Mutating a minibinder against a Flavobacterium transcriptional regulator

The target was a transcriptional regulator from Flavobacterium.

Target sequence, possibly a single domain of the protein: MSPLSHFYAKAATDDLNPSHMSLYLALFQTWSINRCQNPISIYRDDIMQLSKIASPATYHKCIKELHNKGYIKYQPSFNPFKSSQVDILIRKTK

Starting binder sequence: MSAFESDEELERELRRRLRGARDEADALAIAASFLLERIEASAPSRKEMRRISRVAERVVDEFLEERAQ

Predicted structure:
């Protein structure tokens, strides 16, 4: 099953809203560009632009919910000049 | 009343973008970008989101199958 098929199946069960979908897809795109390897290094502003999330509050809510629901492992940075780390948890291993 | 792209229009456009894909990672990045554009452009309902995602899944799966041959 492809990585997108895994995401689609889980998202349908969890009834994700468009902001969660957009955020996950932005992270997924970043992961794909990183040769489908975990972890990916992200900066909030870059991911907000990709996902079209305009509010930092909405971004933080959505990324925490994706983590809590098992789509990603989110490890935030407390240093604003350093990237945060994300693992995509739904990926094809074979 | 807002009219979304048909399944056939979505498929045609995504296939067009996938012509430039060189491997699975490229294809997945292109599909993610494609879905992001549709989500933000039209603010789809959960039902429309499911439809758009299923179409993209079908096209990417076909692309990957073709390369596996």
């Amino acid at each position: 099953m492809s990585p997108l098929s895994h995401f689609y199946a889980k998202a349908a069960t969890d009834d994700l809203n468009p902001s969660h979908m957009s955020l996950y897809l932005a992270l997924f795109q970043t992961w794909s560009i990183n040769r489908c390897q975990n972890p990916i290094s992200i900066y909030r502003d870059d991911i907000m632009q990709l996902s079209k999330i305009a509010s930092p509050a909405t971004y933080h809510k959505c990324i925490k919910e994706l983590h809590n629901k098992g789509y990603i492992k989110y490890q935030p940075s407390f240093n604003p000049f350093k990237s945060s780390q994300v693992d995509i948890l739904i990926r094809k291993t074979k | 009343m807002s009219a979304f792209e048909s399944d056939e229009e979505l498929e045609r456009e995504l296939r067009r973008r996938l012509r430039g894909a060189r491997d699975e990672a490229d294809a997945l990045a292109i599909a993610a970008s494609f879905l992001l554009e549709r989500i933000e452009a039209s603010a789809p309902s959960r039902k429309e989101m499911r439809r758009i995602s299923r179409v993209a899944e079908r096209v990417v799966d076909e692309f990957l199958e073709e390369r596996a041959q």

All structures and all effects on binding described here were computed rather than measured.

1. The first mutant of the binder, A29E/L36F/E57L, was predicted to weaken binding greatly. In the starting design, Ala29 had grazed the target's Gln29, Ser32 and Ile33, Leu36 had rested on target Ser22 and Leu25, and Glu57 had hydrogen-bonded to target Ser5. The mutant could not be placed reliably on the target, so its contacts were unknown. Crowding by the larger side chains and loss of the hydrogen bond were both possible causes. The starting design remained the incumbent, the design on which the next mutant was built.

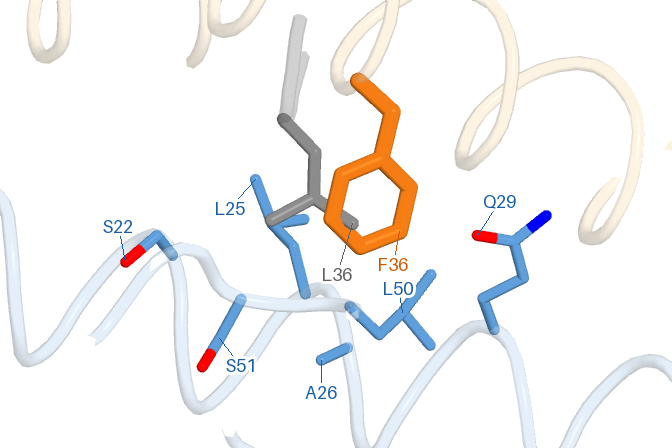
L36F is shown near target Ser22, Leu25 and Leu50, with the old side chain in gray, the new one in orange and the target's residues in blue. These views use one predicted model apiece and draw its polar contacts as dashes; the description keeps to bonds found in a majority of the models.

2. S33R/R50M was expected to enhance affinity. Binder position 33 only brushed target Gln29, whether it held serine or arginine. At position 50, arginine had lain against target Tyr8, while methionine kept that contact and also reached target Ala12. A flexible, uncharged chain may suit this ring and methyl group better, although neither mutation was tested alone. Both were carried forward in the new incumbent.

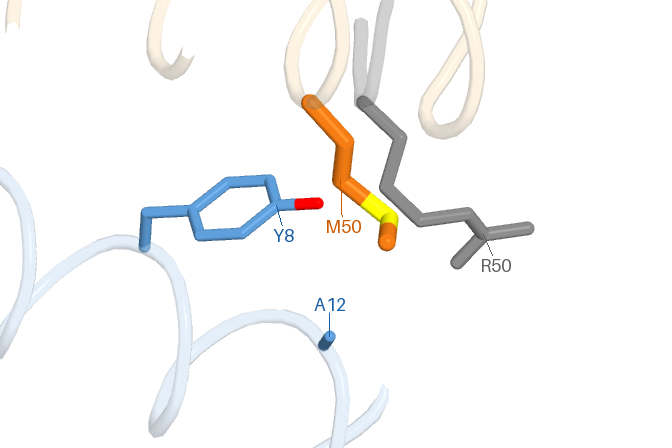
R50M is shown with target Tyr8 and Ala12.

3. For L36Y/R46K/D61R, the prediction was severely impaired binding. The mutations replaced the leucine beside target Ser22 and Leu25, the arginine that formed a salt bridge with target Asp15, and an aspartate that skimmed target Ser2. No trustworthy complex emerged. Lysine at least preserved the positive charge, so the bulky tyrosine and the charge reversal at position 61 seemed likelier causes.

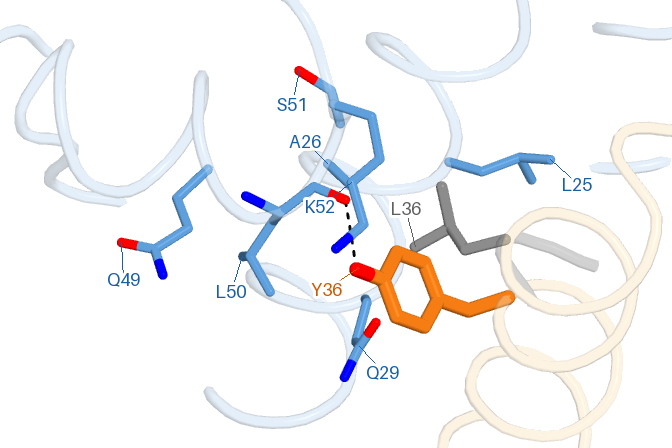
L36Y is shown among target Leu25, Ala26, Gln29 and Leu50.

4. L36P/E40Y was predicted to be very harmful. In the incumbent, Glu40 formed a salt bridge with target Lys52, which a neutral tyrosine cannot do. Proline lacks the backbone hydrogen-bond donor that a helix relies on, so it may have distorted the binder's second helix where it met target Ser22 and Leu25. The modelled arrangement was too uncertain to check either idea.

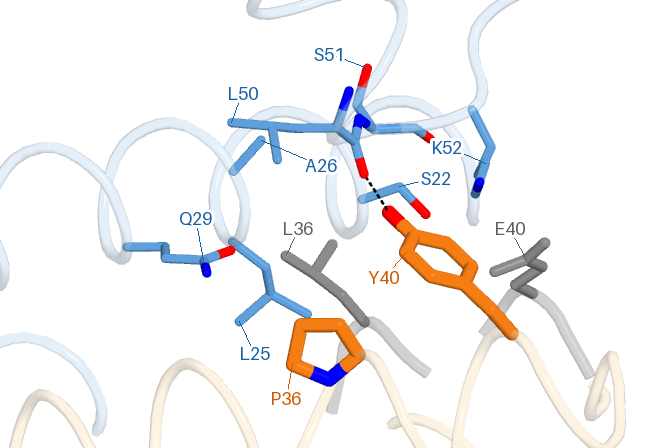
E40Y and L36P appear with target Ser22, Leu25, Leu50 and Lys52.

5. A32F/P44K/E57P was expected to reduce affinity sharply. The binder's Ala32 had sat against target Gln29, its loop residue Pro44 had lightly touched target Pro18, and its Glu57 had bonded to target Ser5. The mutant had no dependable placement. Plausibly the phenyl ring lacked room, or the new proline disturbed the third helix while removing a hydrogen bond.

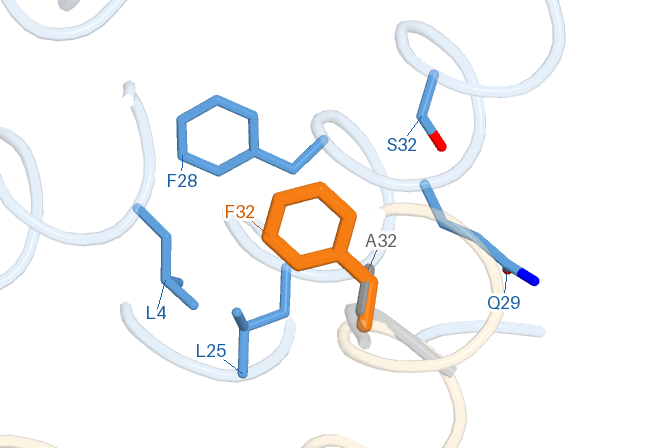
A32F is shown near target Leu25, Phe28 and Gln29.

6. With L36E/E57Y, binding was predicted to weaken greatly. Again the new contacts could not be established. Glutamate put a charge where the binder had met the nonpolar side chain of target Leu25, and burying an unpaired charge is generally costly. Tyrosine may also have been unable to reproduce the hydrogen bond from Glu57 to target Ser5.

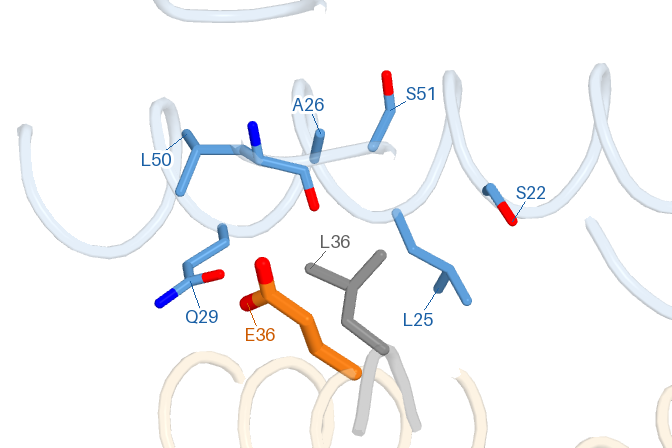
L36E appears beside target Ser22, Leu25 and Gln29.

7. D23E/R54M/D61S was predicted to impair binding severely. Binder position 23 kept its salt bridge with target Arg35, and position 61 stayed at the fringe, with serine grazing target Ser2 and Ser5. The clearest change was at position 54, where arginine had both leaned on target Tyr8 and hydrogen-bonded to it, whereas methionine made no lasting contact. That loss probably contributed, though its share could not be separated.

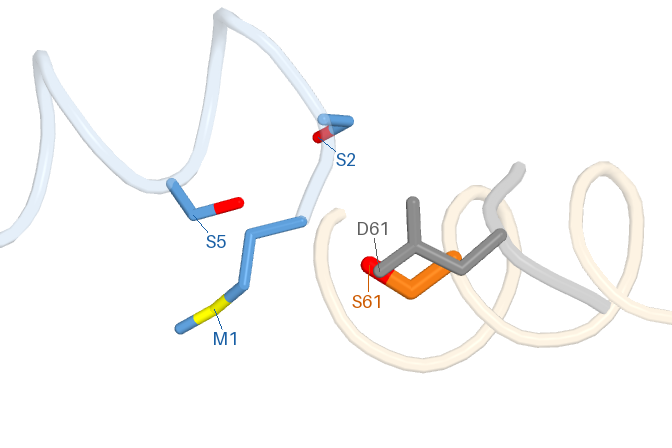
D61S is shown with target Met1, Ser2 and Ser5.

8. The single mutation R46F was expected to reduce affinity. Phenylalanine gave up the salt bridge with target Asp15 and settled against target Ala11, Ala12 and Met21. Elsewhere, the binder's Arg54 stopped packing against target Tyr8. The new hydrophobic contacts apparently did not repay these losses.

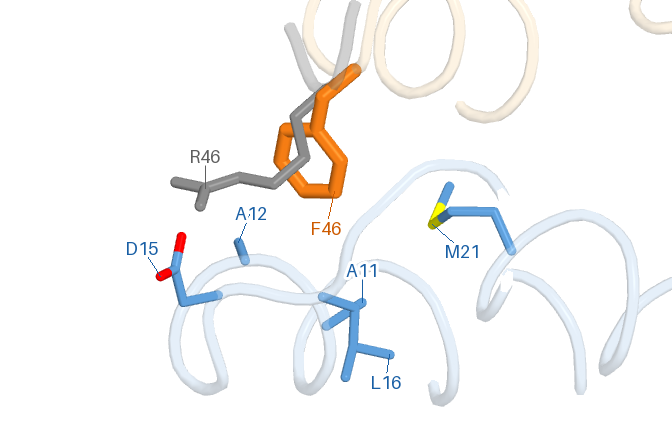
R46F appears with target Ala11, Ala12, Asp15 and Met21.

9. R33L/L36W was predicted to be very harmful, and gave no credible bound structure. The binder's Arg33 had made only glancing contact with target Gln29, while Leu36 had fitted against target Ser22 and Leu25. The large indole of tryptophan was therefore the more natural suspect, consistent with the mutants that carried phenylalanine or tyrosine there.

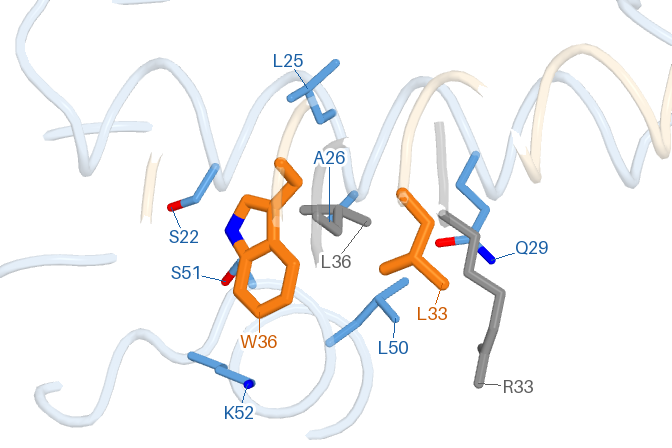
L36W and R33L are shown near target Ser22, Leu25, Gln29 and Leu50.

10. On its own, R54I was predicted to weaken binding. Like methionine before it, isoleucine failed to engage the target steadily, losing both the hydrogen bond and the packing with target Tyr8. The binder's Met50 also lost its packing against that ring. Arginine's long chain and polar tip thus appeared well matched to the tyrosine.

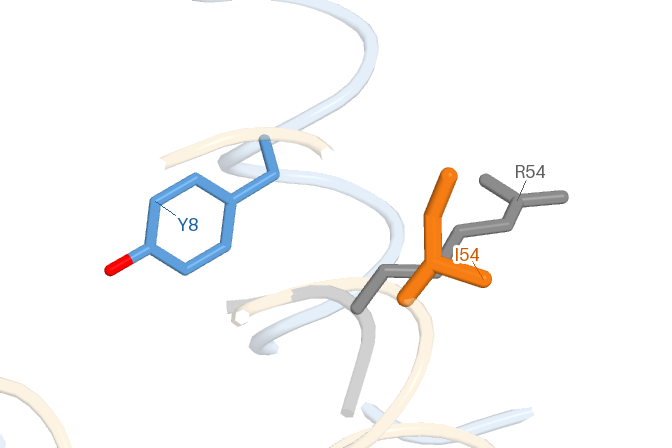
R54I is shown with target Tyr8.

11. A32L was expected to reduce affinity greatly. Alanine had lain against target Gln29, and with leucine in its place the binder could no longer be positioned with confidence. Together with the earlier phenylalanine mutant, this suggested that the second helix ran too close to the target here to admit a large side chain.

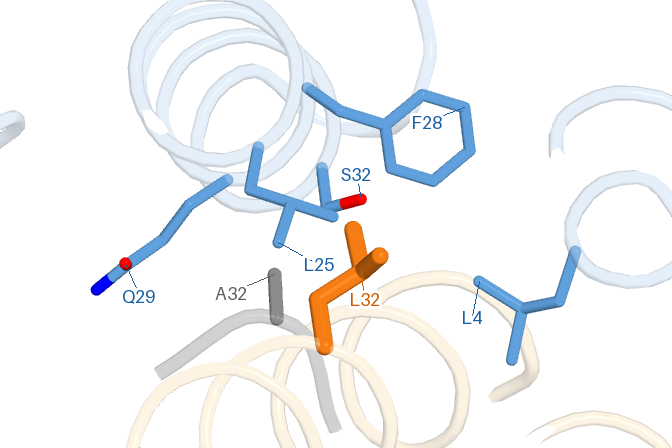
A32L appears among target Leu25, Phe28, Gln29 and Ser32.

12. A25P/D26E was predicted to be harmless, though no real gain. Proline kept alanine's contact with target Arg35 and added target Cys36, while the longer glutamate lost aspartate's salt bridge and merely brushed Arg35. A gain and a loss may have cancelled. The incumbent was retained without either mutation.

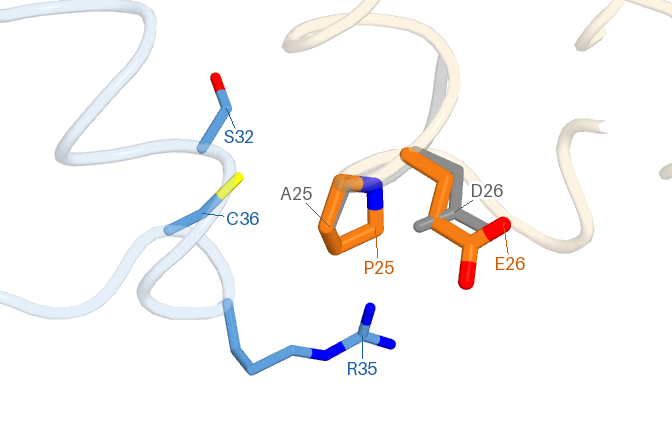
A25P and D26E are shown with target Ser32, Arg35 and Cys36.

13. D26Q alone was predicted to impair binding severely. The neutral glutamine lost the salt bridge with target Arg35 and found no stable contact in exchange. Glutamate had also lost that bridge in the previous mutant, with a much milder result, perhaps because its charge still attracted the arginine or because the accompanying proline compensated.

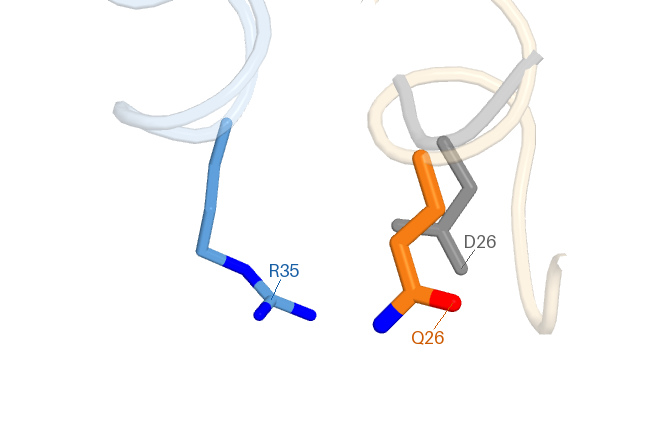
D26Q appears with target Arg35.

14. M50I was predicted to be harmful. Methionine had lain across target Tyr8 and Ala12, whereas isoleucine only grazed target Ala12 and Met21, and the binder's Arg54 also lost its packing against Tyr8. New interactions, binder Leu36 with target Leu50 and a hydrogen bond from binder Ser53 to Tyr8, did not make up the difference. The shorter, branched isoleucine probably lacked the reach that had let both arginine and methionine meet the ring.

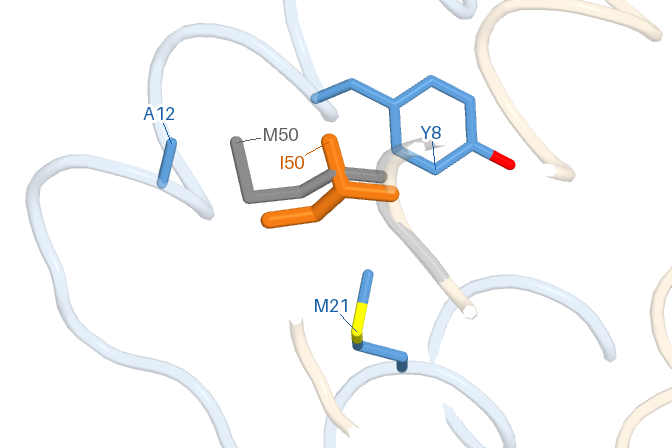
M50I is shown with target Tyr8, Ala12 and Met21.

15. S53L was predicted to strengthen binding greatly. Serine had scarcely reached target Tyr8, but leucine nestled against target Leu4, Phe7 and Tyr8. The binder's Arg46 also gained a hydrogen bond to the backbone of target Ala11. Leucine most likely filled a hydrophobic space that the small, polar serine had left open, and unlike R46F it sacrificed no salt bridge. This mutant became the incumbent, carrying S33R/R50M/S53L.

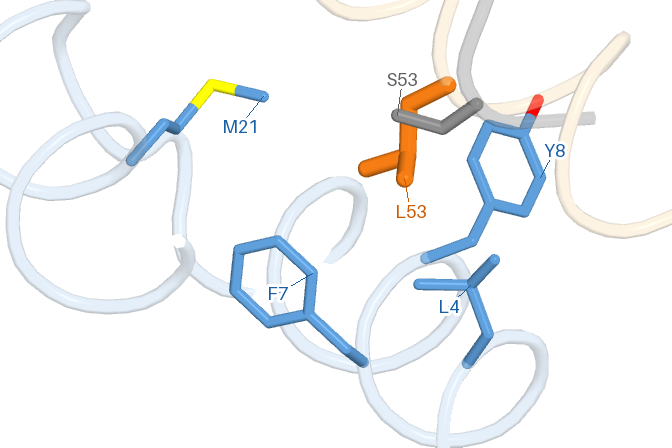
S53L appears among target Leu4, Phe7, Tyr8 and Met21.

16. L36Q/P44L/E57L was expected to reduce affinity sharply. The incumbent's Leu36 lay against target Leu25 and Gln29; glutamine kept the Leu25 contact and hydrogen-bonded to the backbone of target Ser22. Binder position 44 still only skimmed target Pro18. Leu57 preserved glutamate's packing with target Leu4, Ser5 and Tyr8, but not its hydrogen bond to Ser5. The salt bridges from binder Asp26 and Glu40 to target Arg35 and Lys52 also disappeared, as did the contact of binder Arg46 with target Pro18, so the cost may have been spread across the interface.

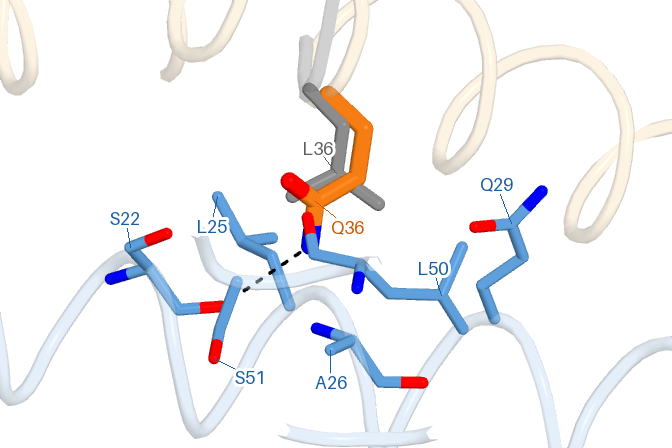
L36Q is shown near target Ser22, Leu25 and Gln29.

17. L36H/E57Q was predicted to impair binding. Histidine touched target Leu25, Ala26, Gln29 and Leu50, with hydrogen bonds to Gln29 and to the backbone of Leu25 and Ala26. The binder's Gln57 kept glutamate's contacts, and its Asp61 gained a hydrogen bond to the backbone of target Ser2. These richer contacts did not explain the outcome, and the incumbent stood.

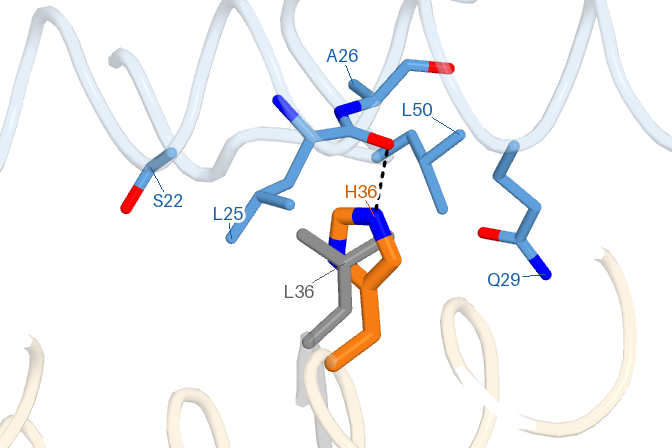
L36H appears with target Leu25, Ala26, Gln29 and Leu50.

18. E5W/A25P/M49A was predicted to improve binding. Binder position 5 had no persistent contact before or after, Pro25 again added target Cys36 to its contact with Arg35, and Ala49 met target Pro18 and Met21 as methionine had. The binder's Leu36 shifted from target Gln29 to Ser22. Its Arg46 exchanged hydrogen bonds to the backbone of target Ala11 and Leu16 for a backbone bond to Asp15 and packing against Leu16. Proline, often tolerated at the start of a helix, may have helped now that Asp26 was intact, but no mutation could be credited individually. All three were kept.

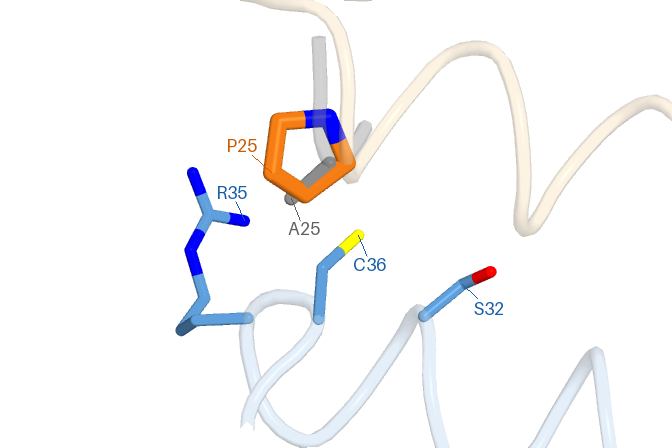
A25P is shown with target Ser32, Arg35 and Cys36.

The best design overall carried E5W/A25P/S33R/M49A/R50M/S53L. Its interface was modelled with confidence, and it was predicted to bind far better than the starting design.

Final binder sequence: MSAFWSDEELERELRRRLRGARDEPDALAIAARFLLERIEASAPSRKEAMRILRVAERVVDEFLEERAQ

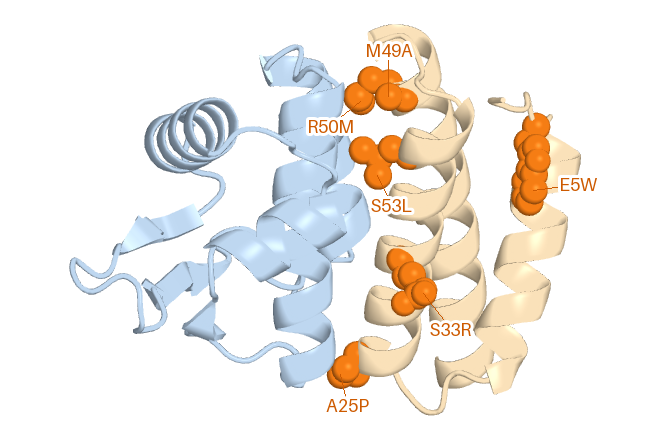
The whole final complex is shown with the target in pale blue, the binder in pale orange and the side chains that differ from the start as orange spheres.

The predictions favored a binder whose third helix covered the target's hydrophobic patch around Tyr8. Leucine at position 53, against target Leu4, Phe7, Tyr8 and Met21, had the clearest support, and the long, flexible methionine at position 50 was preferred to isoleucine. Alanine sufficed at position 49. On the second helix, the predictions favored a small alanine at position 32, facing target Gln29, and leucine at position 36, facing target Ser22 and Leu25. Every mutant that replaced this leucine fared worse, although each carried other mutations too.

Around these nonpolar contacts, the predictions favored specific polar partners: binder Asp26 for target Arg35, binder Arg46 for target Asp15, and binder Arg54 for target Tyr8. The final model also paired binder Asp23, Glu40 and Glu57 with target Arg35, Lys52 and Ser5, respectively, though none of these was tested alone. The changes to avoid were added bulk at position 32, aromatic or polar residues at position 36, proline within the body of a helix, and neutral replacements for Asp26, Arg46 or Arg54.